# A minibinder against a bacterial nucleotidyltransferase domain

The surface this binder covers lies toward the C-terminal end of a bacterial polymerase beta nucleotidyltransferase domain-containing protein. It is largely helical, with aromatic, aliphatic and proline side chains set among charged ones. The 74-residue minibinder lays its first and third helices across it.

Target sequence: MMPDKELIEKILSVMDNYPEIHIVILFGSAARNRLRPDSDIDIAVAGSRMFSSDQKYDMLLSLSEVLARDVDIVDLQAVAGPILQQALCEGLIIKKTSPPILAELIKKMWYNQADMMPYTRRILKARCKRFIHG

Starting binder: MSEEELKERQKRLIKLFDALFDVIMKLLGEKPGKPKISLEEVKKRVAEKAKNIDDEDFEPFEKFVNRMLELIFN

Modelled complex:
């Protein structure tokens, strides 16, 4: 199910004020158009480097105001493991102004799944299946 | 399968994905905004860097490359 076009447009209108953000991914229930009335909107962002706490807080306030909902902001440069995988495999990319940053995030996601060893063929199929079908 | 065989397969797989990401980053740097990079071009360049791909590993690798190209270049 595709997310609400109006929701995406509102997010992008706020992101225009943050040109250092090159990747924006909508994930969680909003990406599946399954928002409950009290659900937070999960938004993942990335620039070329980690954002400061002040930058993240400013974005959170701006998004929460425009969306009239609580927002959970994840900096993809600052996270690893399940959150990075969830955003990249299950999320909807709504802004991509720097493909190299996205490529590095996919690389980070792939190598964060260390211990490919004992059942490499089986592990590769399972992890590729999630990434492919997402 | 022996433990030694599994270690060797892991080494080849790591080399395969290292080659893939090196090829992708080089292609992105050569022509920023190049709109279309074919799967076949990527496979050719990766094969030159990581010469021994088992047929049984090929299908998941190809699907991974297709998805990655879709996300990065489209």
């Amino acid at each position: 199910m595709m997310p609400d076009k109006e929701l995406i447009e509102k997010i992008l209108s706020v992101m225009d004020n943050y040109p250092e953000i090159h990747i924006v991914i909508l994930f969680g229930s909003a990406a599946r158009n399954r928002l409950r009335p009290d659900s937070d909107i999960d938004i993942a962002v990335a620039g070329s480097r980690m954002f400061s706490s002040d930058q993240k807080y400013d974005m959170l306030l701006s998004l929460s105001e425009v969306l009239a909902r609580d927002v959970d902001i994840v900096d993809l440069q600052a996270v690893a493991g399940p959150i990075l995988q969830q955003a990249l495999c299950e999320g909807l990319i709504i802004k991509k102004t720097s493909p190299p940053i996205l490529a590095e995030l996919i690389k980070k996601m792939w190598y964060n799944q260390a211990d490919m060893m004992p059942y490499t063929r089986r592990i590769l199929k399972a992890r590729c299946k999630r990434f492919i079908h997402g | 399968m022996s433990e030694e065989e599994l270690k060797e397969r892991q080494k080849r797989l790591i080399k395969l994905f290292d080659a893939l990401f090196d090829v992708i980053m080089k292609l992105l740097g050569e022509k920023p905004g190049k709109p279309k990079i074919s799967l076949e071009e990527v496979k050719k360049r990766v094969a030159e860097k990581a010469k021994n791909i088992d047929d049984e590993d090929f299908e998941p690798f190809e699907k991974f490359v297709n998805r990655m190209l879709e996300l990065i270049f489209n």

Every structure and every effect on binding described here is computed rather than measured. Each round makes one or more substitutions in the baseline, the best binder up to that point.

## The aromatic side chains and their neighbours

Round 1 makes F73D at the end of helix 3, where Phe73 only grazes the target's Lys96. This yields a binder predicted to grip far less firmly than the baseline. No reliable pose emerges, and so faint a contact does not explain so large a loss.

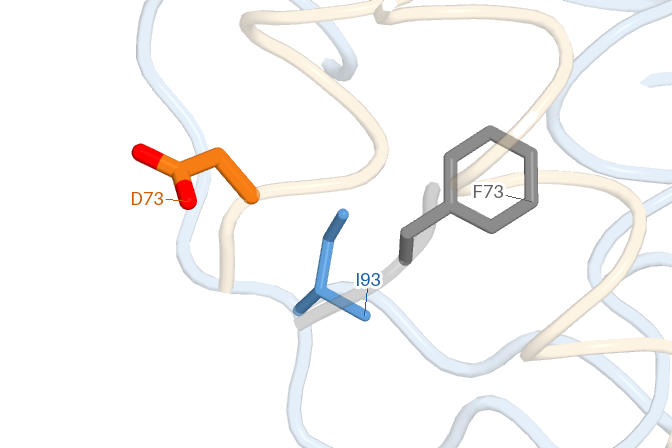
F73D overlaid on the earlier pose near target Ile93, with the old side chain gray, the new one orange and the target blue. Only one of the repeated predictions is pictured each time, with dashes for its possible hydrogen bonds; the description keeps to bonds found in a majority of the models.

Round 2 combines F21I, F64I and L71V. Phe21 rests on target Lys107, and Phe64 on target Ile106, Trp110, Cys128 and Phe131. Leu71 touches target Phe131 and makes a backbone hydrogen bond to target Lys96. The variant falls far short of the baseline in predicted binding and cannot be placed with confidence. Three smaller, β-branched side chains may cost both packing and helix stability, though their effects cannot be separated.

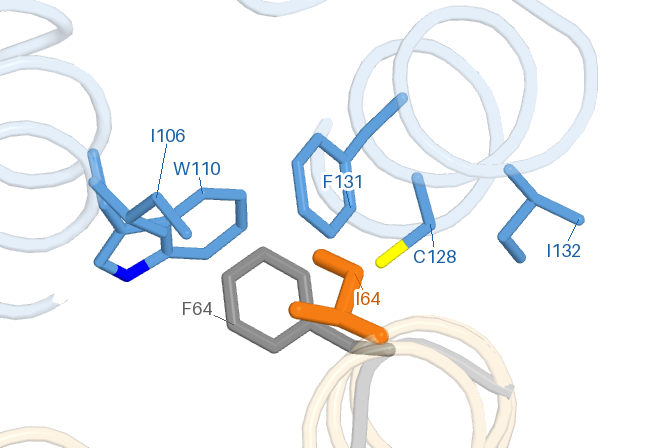
F64I overlaid on the earlier pose among target Ile106, Trp110, Cys128, Phe131 and Ile132.

Round 3 tries F21H alone, changing the ring that lies on target Lys107. The modelled complex is destabilized, and its pose is uncertain. Histidine is smaller and more polar than phenylalanine, so it probably makes a poorer cover for the lysine's hydrocarbon stem.

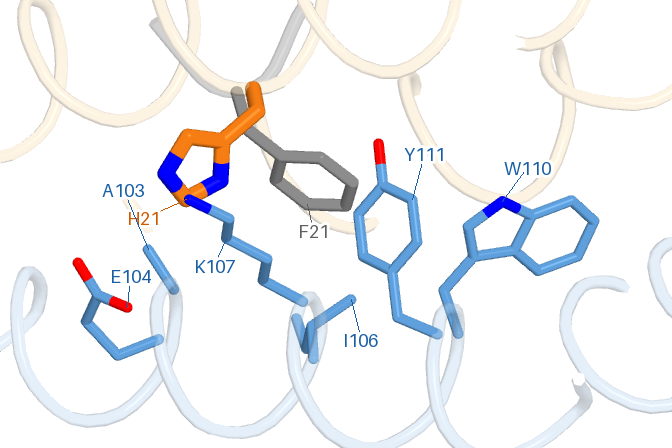
F21H overlaid on the earlier pose, with target residues including Ala103, Glu104, Lys107 and Trp110.

Round 4 brings L6R, M25S and L28F to helix 1. Leu6 skims target Pro118, Met25 lies against target Pro100 and Glu104, and Leu28 covers target Pro99 and Pro100. The predicted grip is much weaker, with no dependable pose. Proline rings offer a nonpolar surface that serine may cover badly and phenylalanine may crowd, but any of the three changes could be responsible.

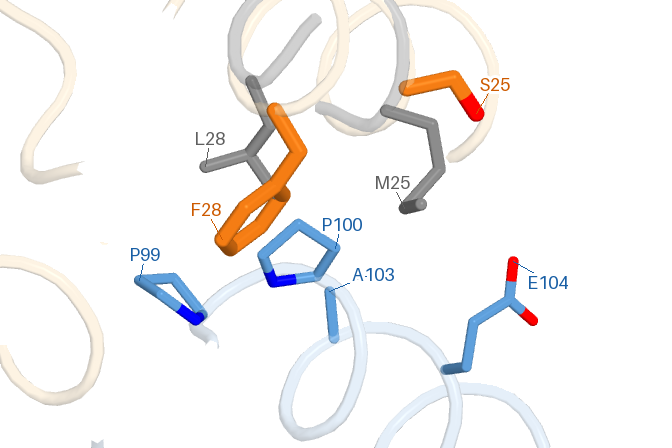
L28F and M25S overlaid on the earlier pose beside target Pro99, Pro100, Ala103 and Glu104.

## Helix 1 along the target helix

Round 5 pairs I14K with F17I. Ile14 hardly reaches target Tyr111, while Phe17 sits on target Trp110. This binder is predicted to outperform the baseline, and both substitutions are carried forward. Lys14 lies along target Tyr111 and Ala114 and forms a salt bridge with target Asp115, while Ile17 touches both target Trp110 and Tyr111. The pose shifts, so that binder Asp18 gains a salt bridge to target Lys107 and binder Glu56 loses its own to target Arg121. Lysine plausibly suits the site by offering a nonpolar stem and a charged tip, though the credit belongs to the pair.

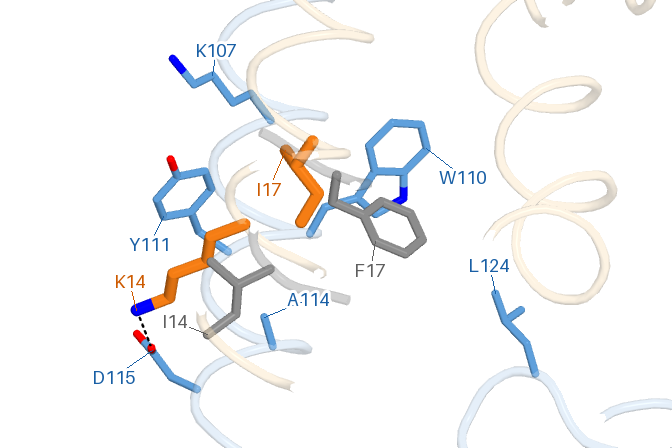
F17I and I14K with target residues including Trp110, Tyr111, Ala114 and Asp115.

Round 6 makes F21V, where the ring now spans target Ala103, Glu104 and Lys107. The modelled complex is strongly destabilized. In a shifted pose, valine reaches target Lys107 and Trp110 but leaves Ala103 and Glu104, and binder Leu28 slips off target Pro100. A short, branched side chain apparently cannot replace the broad face of the ring.

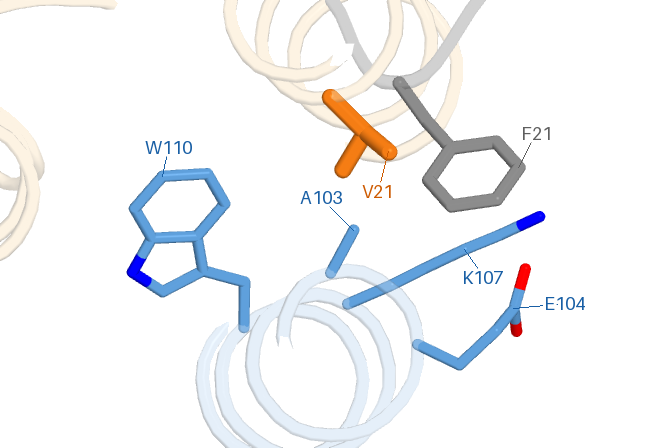
F21V beside target Ala103, Glu104, Lys107 and Trp110.

Round 7 combines K14R and L20T. Lys14 holds target Tyr111, Ala114 and Asp115, and Leu20 touches target Trp110. The resulting binder is expected to hold on far less firmly. Arg14 keeps the salt bridge and the tyrosine contact but loses target Ala114, Thr20 still meets the tryptophan, and the pose moves. These local changes look modest, so some of the cost may come from putting a polar, weak helix former at position 20.

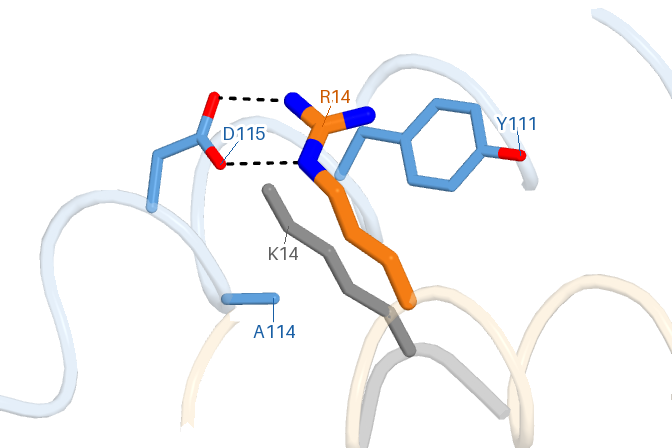
K14R beside target Tyr111, Ala114 and Asp115.

Round 8 tries R9V and F21N, replacing an arginine that leans on target Met117 and the ring over target Ala103, Glu104 and Lys107. Predicted binding drops far below the baseline, and no trustworthy pose is found. A small polar residue at 21 would fit the earlier losses there, although R9V may contribute.

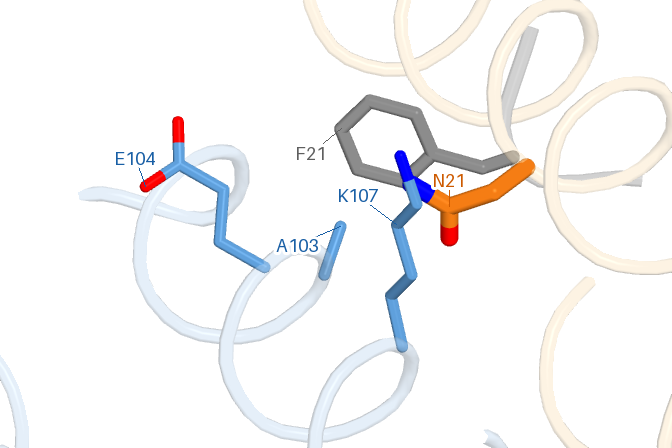
F21N overlaid on the earlier pose beside target Ala103, Glu104 and Lys107.

## The proline pair and the neighbouring strand

Round 9 makes L28A, trimming the side chain that covers target Pro99 and Pro100. In the model the complex is greatly destabilized. Ala28 keeps no lasting contact, the binder shifts, and its Ile72 loses target Leu102. New contacts elsewhere do not compensate, which suggests that leucine's reach helps seat this end of helix 1.

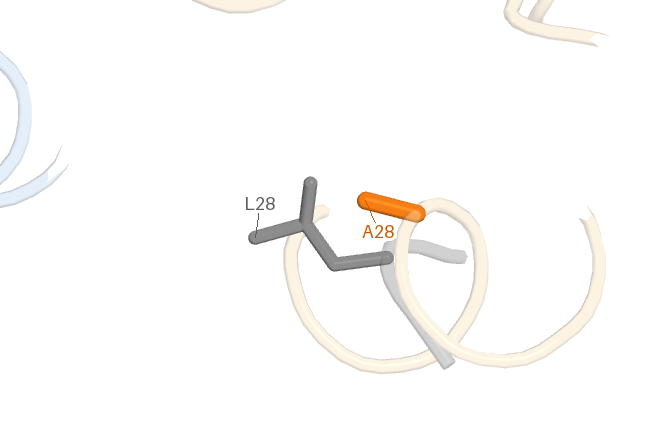
L28A with the old binder overlaid on the new pose and no target residue near enough to draw.

Round 10 combines L28V, R67M and L71Q. Leu28 covers the two prolines, and Arg67 hydrogen-bonds to the backbone of target Leu88 and Cys89. Leu71 lies against target Ile93 and Ile106, with its backbone bonded to target Lys96. The computed grip is far weaker, and the pose is unresolved. Shortening residue 28 is a reasonable suspect after L28A, but it is not isolated here.

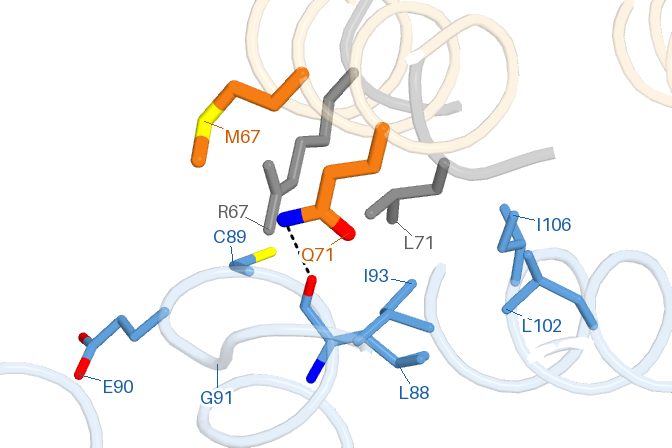
L71Q and R67M with target residues including Leu88, Cys89, Ile93 and Ile106.

Round 11 makes R67V, E70A and L71A. Arg67 and Leu71 start with those same contacts, and Glu70 just brushes target Lys96. This binder roughly matches the baseline in predicted binding and is not kept. The pose shifts, Val67 finds target Phe131, and Ala71 retains the backbone bond to target Lys96. The three original side chains seem dispensable, at least in this combination.

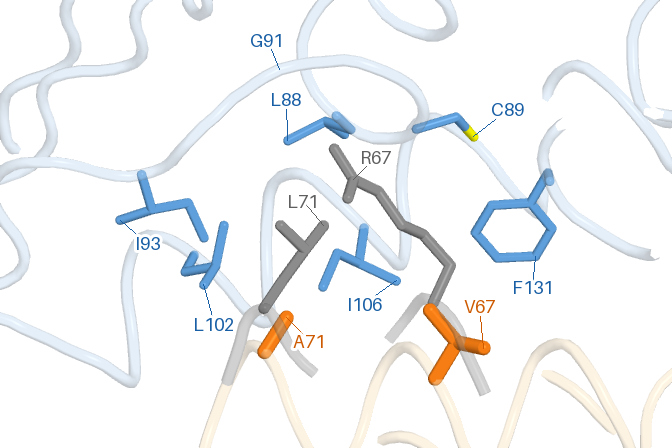
L71A and R67V with target residues including Leu88, Cys89, Ile93, Ile106 and Phe131.

## Around the target's Trp110 and Gln113

Round 12 introduces L6M, Q10R and P60W. Leu6 and Gln10 touch target Pro118, Gln10 also hydrogen-bonds to the backbone of target Ala114 and Asp115, and Pro60 has no consistent partner. The modelled complex is stabilized, and all three join the baseline. In the adjusted pose Met6 has no regular contact, Arg10 lies on target Ala114 and Asp115, and Trp60 meets target Gln113. Binder Ile24 and Met68 also pick up target Trp110 and Met109, respectively. Exchanging a helical proline for a large ring may both steady helix 3 and extend the interface, though no variant tests that alone.

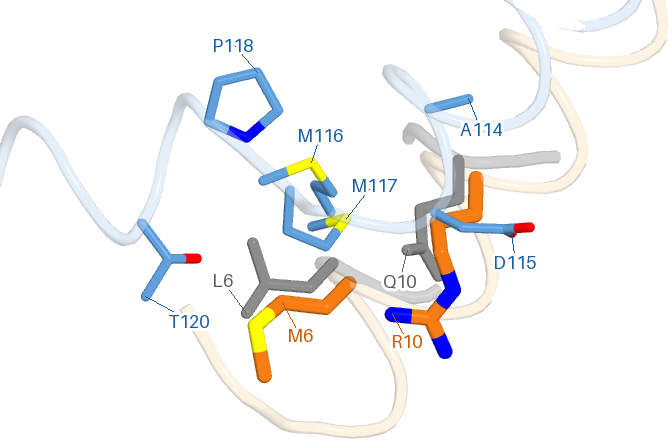
Q10R and L6M with target residues including Ala114, Asp115, Met117 and Pro118.

Round 13 pairs M1P, at a terminus with no sustained target contact, with I24V, which shortens a side chain resting on target Trp110. The binder is predicted to grip less firmly. Pro1 stays clear of the target, Val24 leaves the tryptophan and merely grazes target Ala103, and binder Met68 loses target Met109. Looser packing at 24 seems the likelier cause.

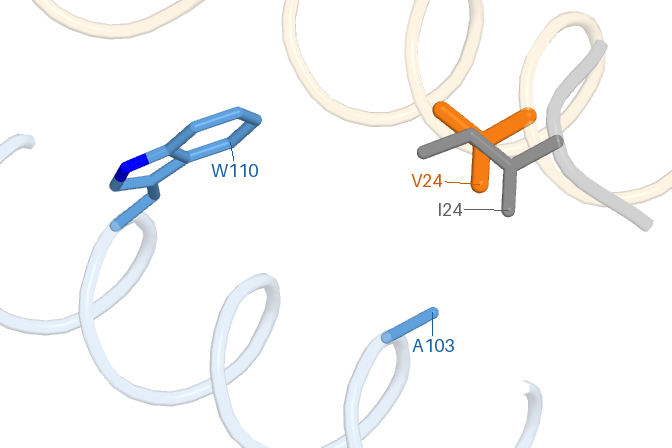
I24V beside target Ala103 and Trp110.

Round 14 makes F58R at a helix 3 position with no persistent target contact. This binder far outperforms the baseline in predicted binding and takes its place. Arg58 does not engage the target either, but binder Trp60 gains packing against target Trp110 and a hydrogen bond to target Gln113. Binder Phe64 adds a backbone hydrogen bond to target Trp110, while binder Phe61 moves off that residue. The benefit looks indirect, perhaps through the way helix 3 settles.

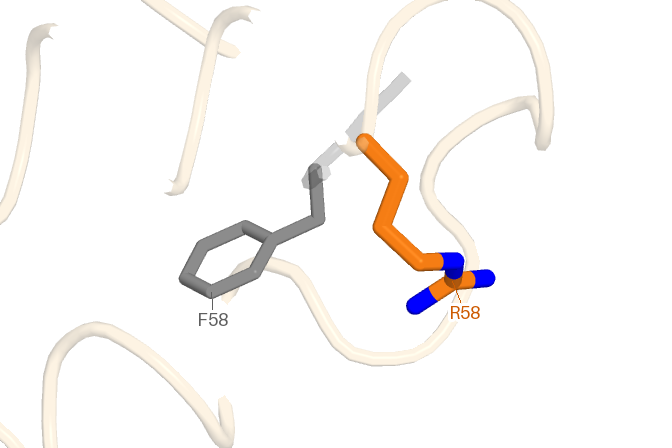
F58R, with no target residue close enough to draw.

Round 15 combines F21Y and V65K. Phe21 covers target Ala103, Glu104 and Lys107, and Val65 touches target Trp110. The modelled complex is sharply destabilized. Tyr21 keeps the ring's contacts and adds a hydrogen bond to target Glu104, but Lys65 and binder Ile24 both lose the tryptophan. A charge may be unwelcome in that nonpolar cluster, and burying the tyrosine hydroxyl may also cost more than its bond returns.

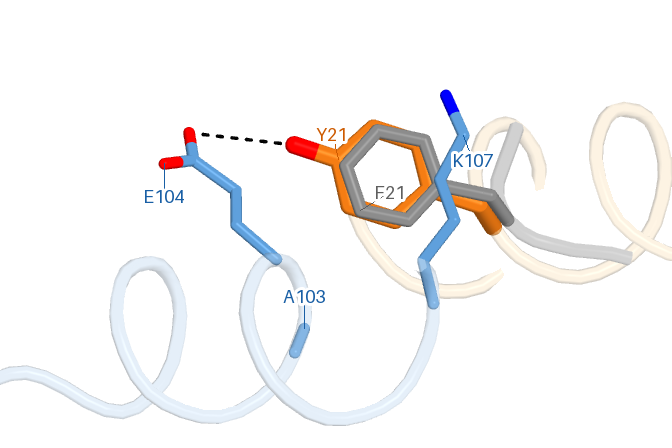
F21Y beside target Ala103, Glu104 and Lys107.

Round 16 makes M1P, F64K and V65A. Met1 has no steady partner, Phe64 lies on target Cys89 and Gln113 with a backbone bond to target Trp110, and Val65 touches that tryptophan. The predicted grip is much weaker. Pro1 remains free, Lys64 meets target Trp110 and hydrogen-bonds to target Gln113, and Ala65 scarcely reaches the tryptophan. Binder Trp60 loses its own packing there and its bond to the glutamine, so the lysine may be displacing a better partner.

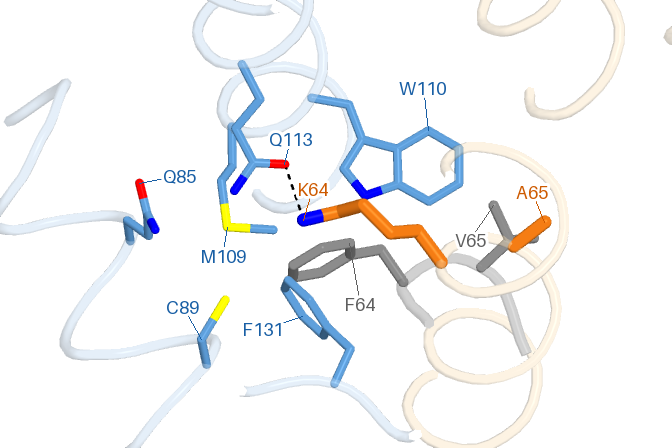
F64K and V65A with target residues including Cys89, Met109, Trp110 and Gln113.

## From the target's Lys96 to Lys107

Round 17 tries F73L, where the ring makes only glancing contact with target Lys96. Predicted binding falls far below the baseline. Leu73 touches the lysine just as lightly, while the hydrogen bonds from binder Trp60 and Phe64 disappear. Since aspartate and leucine both fare badly, Phe73 may support the binder's own fold; its target contacts offer no explanation.

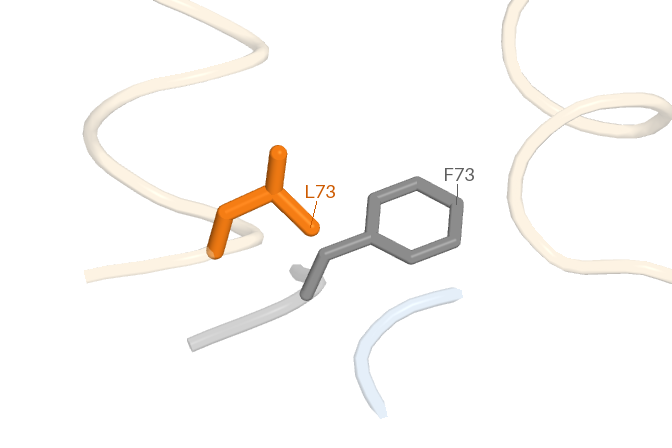
F73L, with no target residue within drawing distance.

Round 18 pairs F21Y with L28I, altering the ring over target Ala103, Glu104 and Lys107 and the leucine on target Pro99 and Pro100. The modelled complex is strongly destabilized. Ile28 still covers both prolines, but Tyr21 loses target Glu104 and binder Phe64 loses its backbone bond to target Trp110. Such small contact changes only partly account for the result, and one or both sites may be sensitive to exact shape.

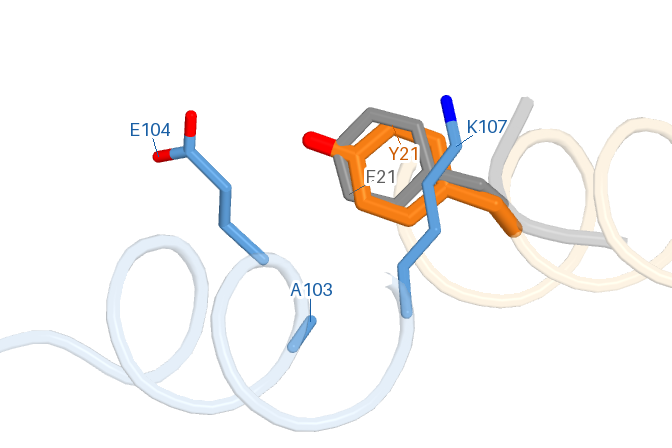
F21Y with target Ala103, Glu104 and Lys107.

## What this surface wants

The best design comes from round 14. It carries L6M, Q10R, I14K, F17I, F58R and P60W, and is predicted to bind far better than the start, with a confidently modelled interface.

Final binder: MSEEEMKERRKRLKKLIDALFDVIMKLLGEKPGKPKISLEEVKKRVAEKAKNIDDEDREWFEKFVNRMLELIFN

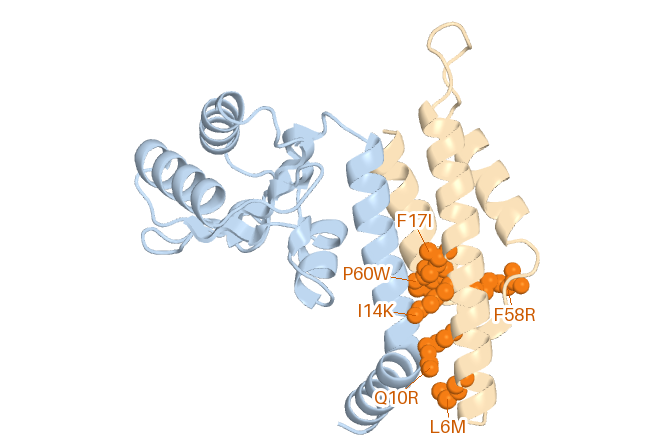
The whole final complex, with the target pale blue, the binder pale orange and side chains that differ from the start as orange spheres.

The predictions favor a nonpolar collar around target Trp110, supplied by binder Ile17, Ile24, Trp60, Val65 and Met68, with Phe64 alongside on target Cys89 and Gln113. On helix 1 they favor phenylalanine at 21, across target Ala103, Glu104 and Lys107, and leucine at 28, on the proline pair. Single substitutions support those two choices, whereas the evidence for the collar comes from contacts and combined changes.

Charged side chains fit where they meet a partner, as binder Lys14 does with target Asp115 and binder Asp18 with target Lys107. Binder Leu71 and Ile72 hold target Lys96 through backbone bonds, and the side chains at 67, 70 and 71 appear to allow some freedom. The predictions also favor arginine at 58 and phenylalanine at 73, so a residue with little target contact cannot be assumed neutral.

The changes to avoid, by these predictions, are shrinking binder residues 21 or 28, making 21 polar, replacing Phe73, and probably shortening 24 or putting charge at 64 or 65. Even tyrosine for Phe21 deserves caution, since both designs that carry it are expected to bind far less well.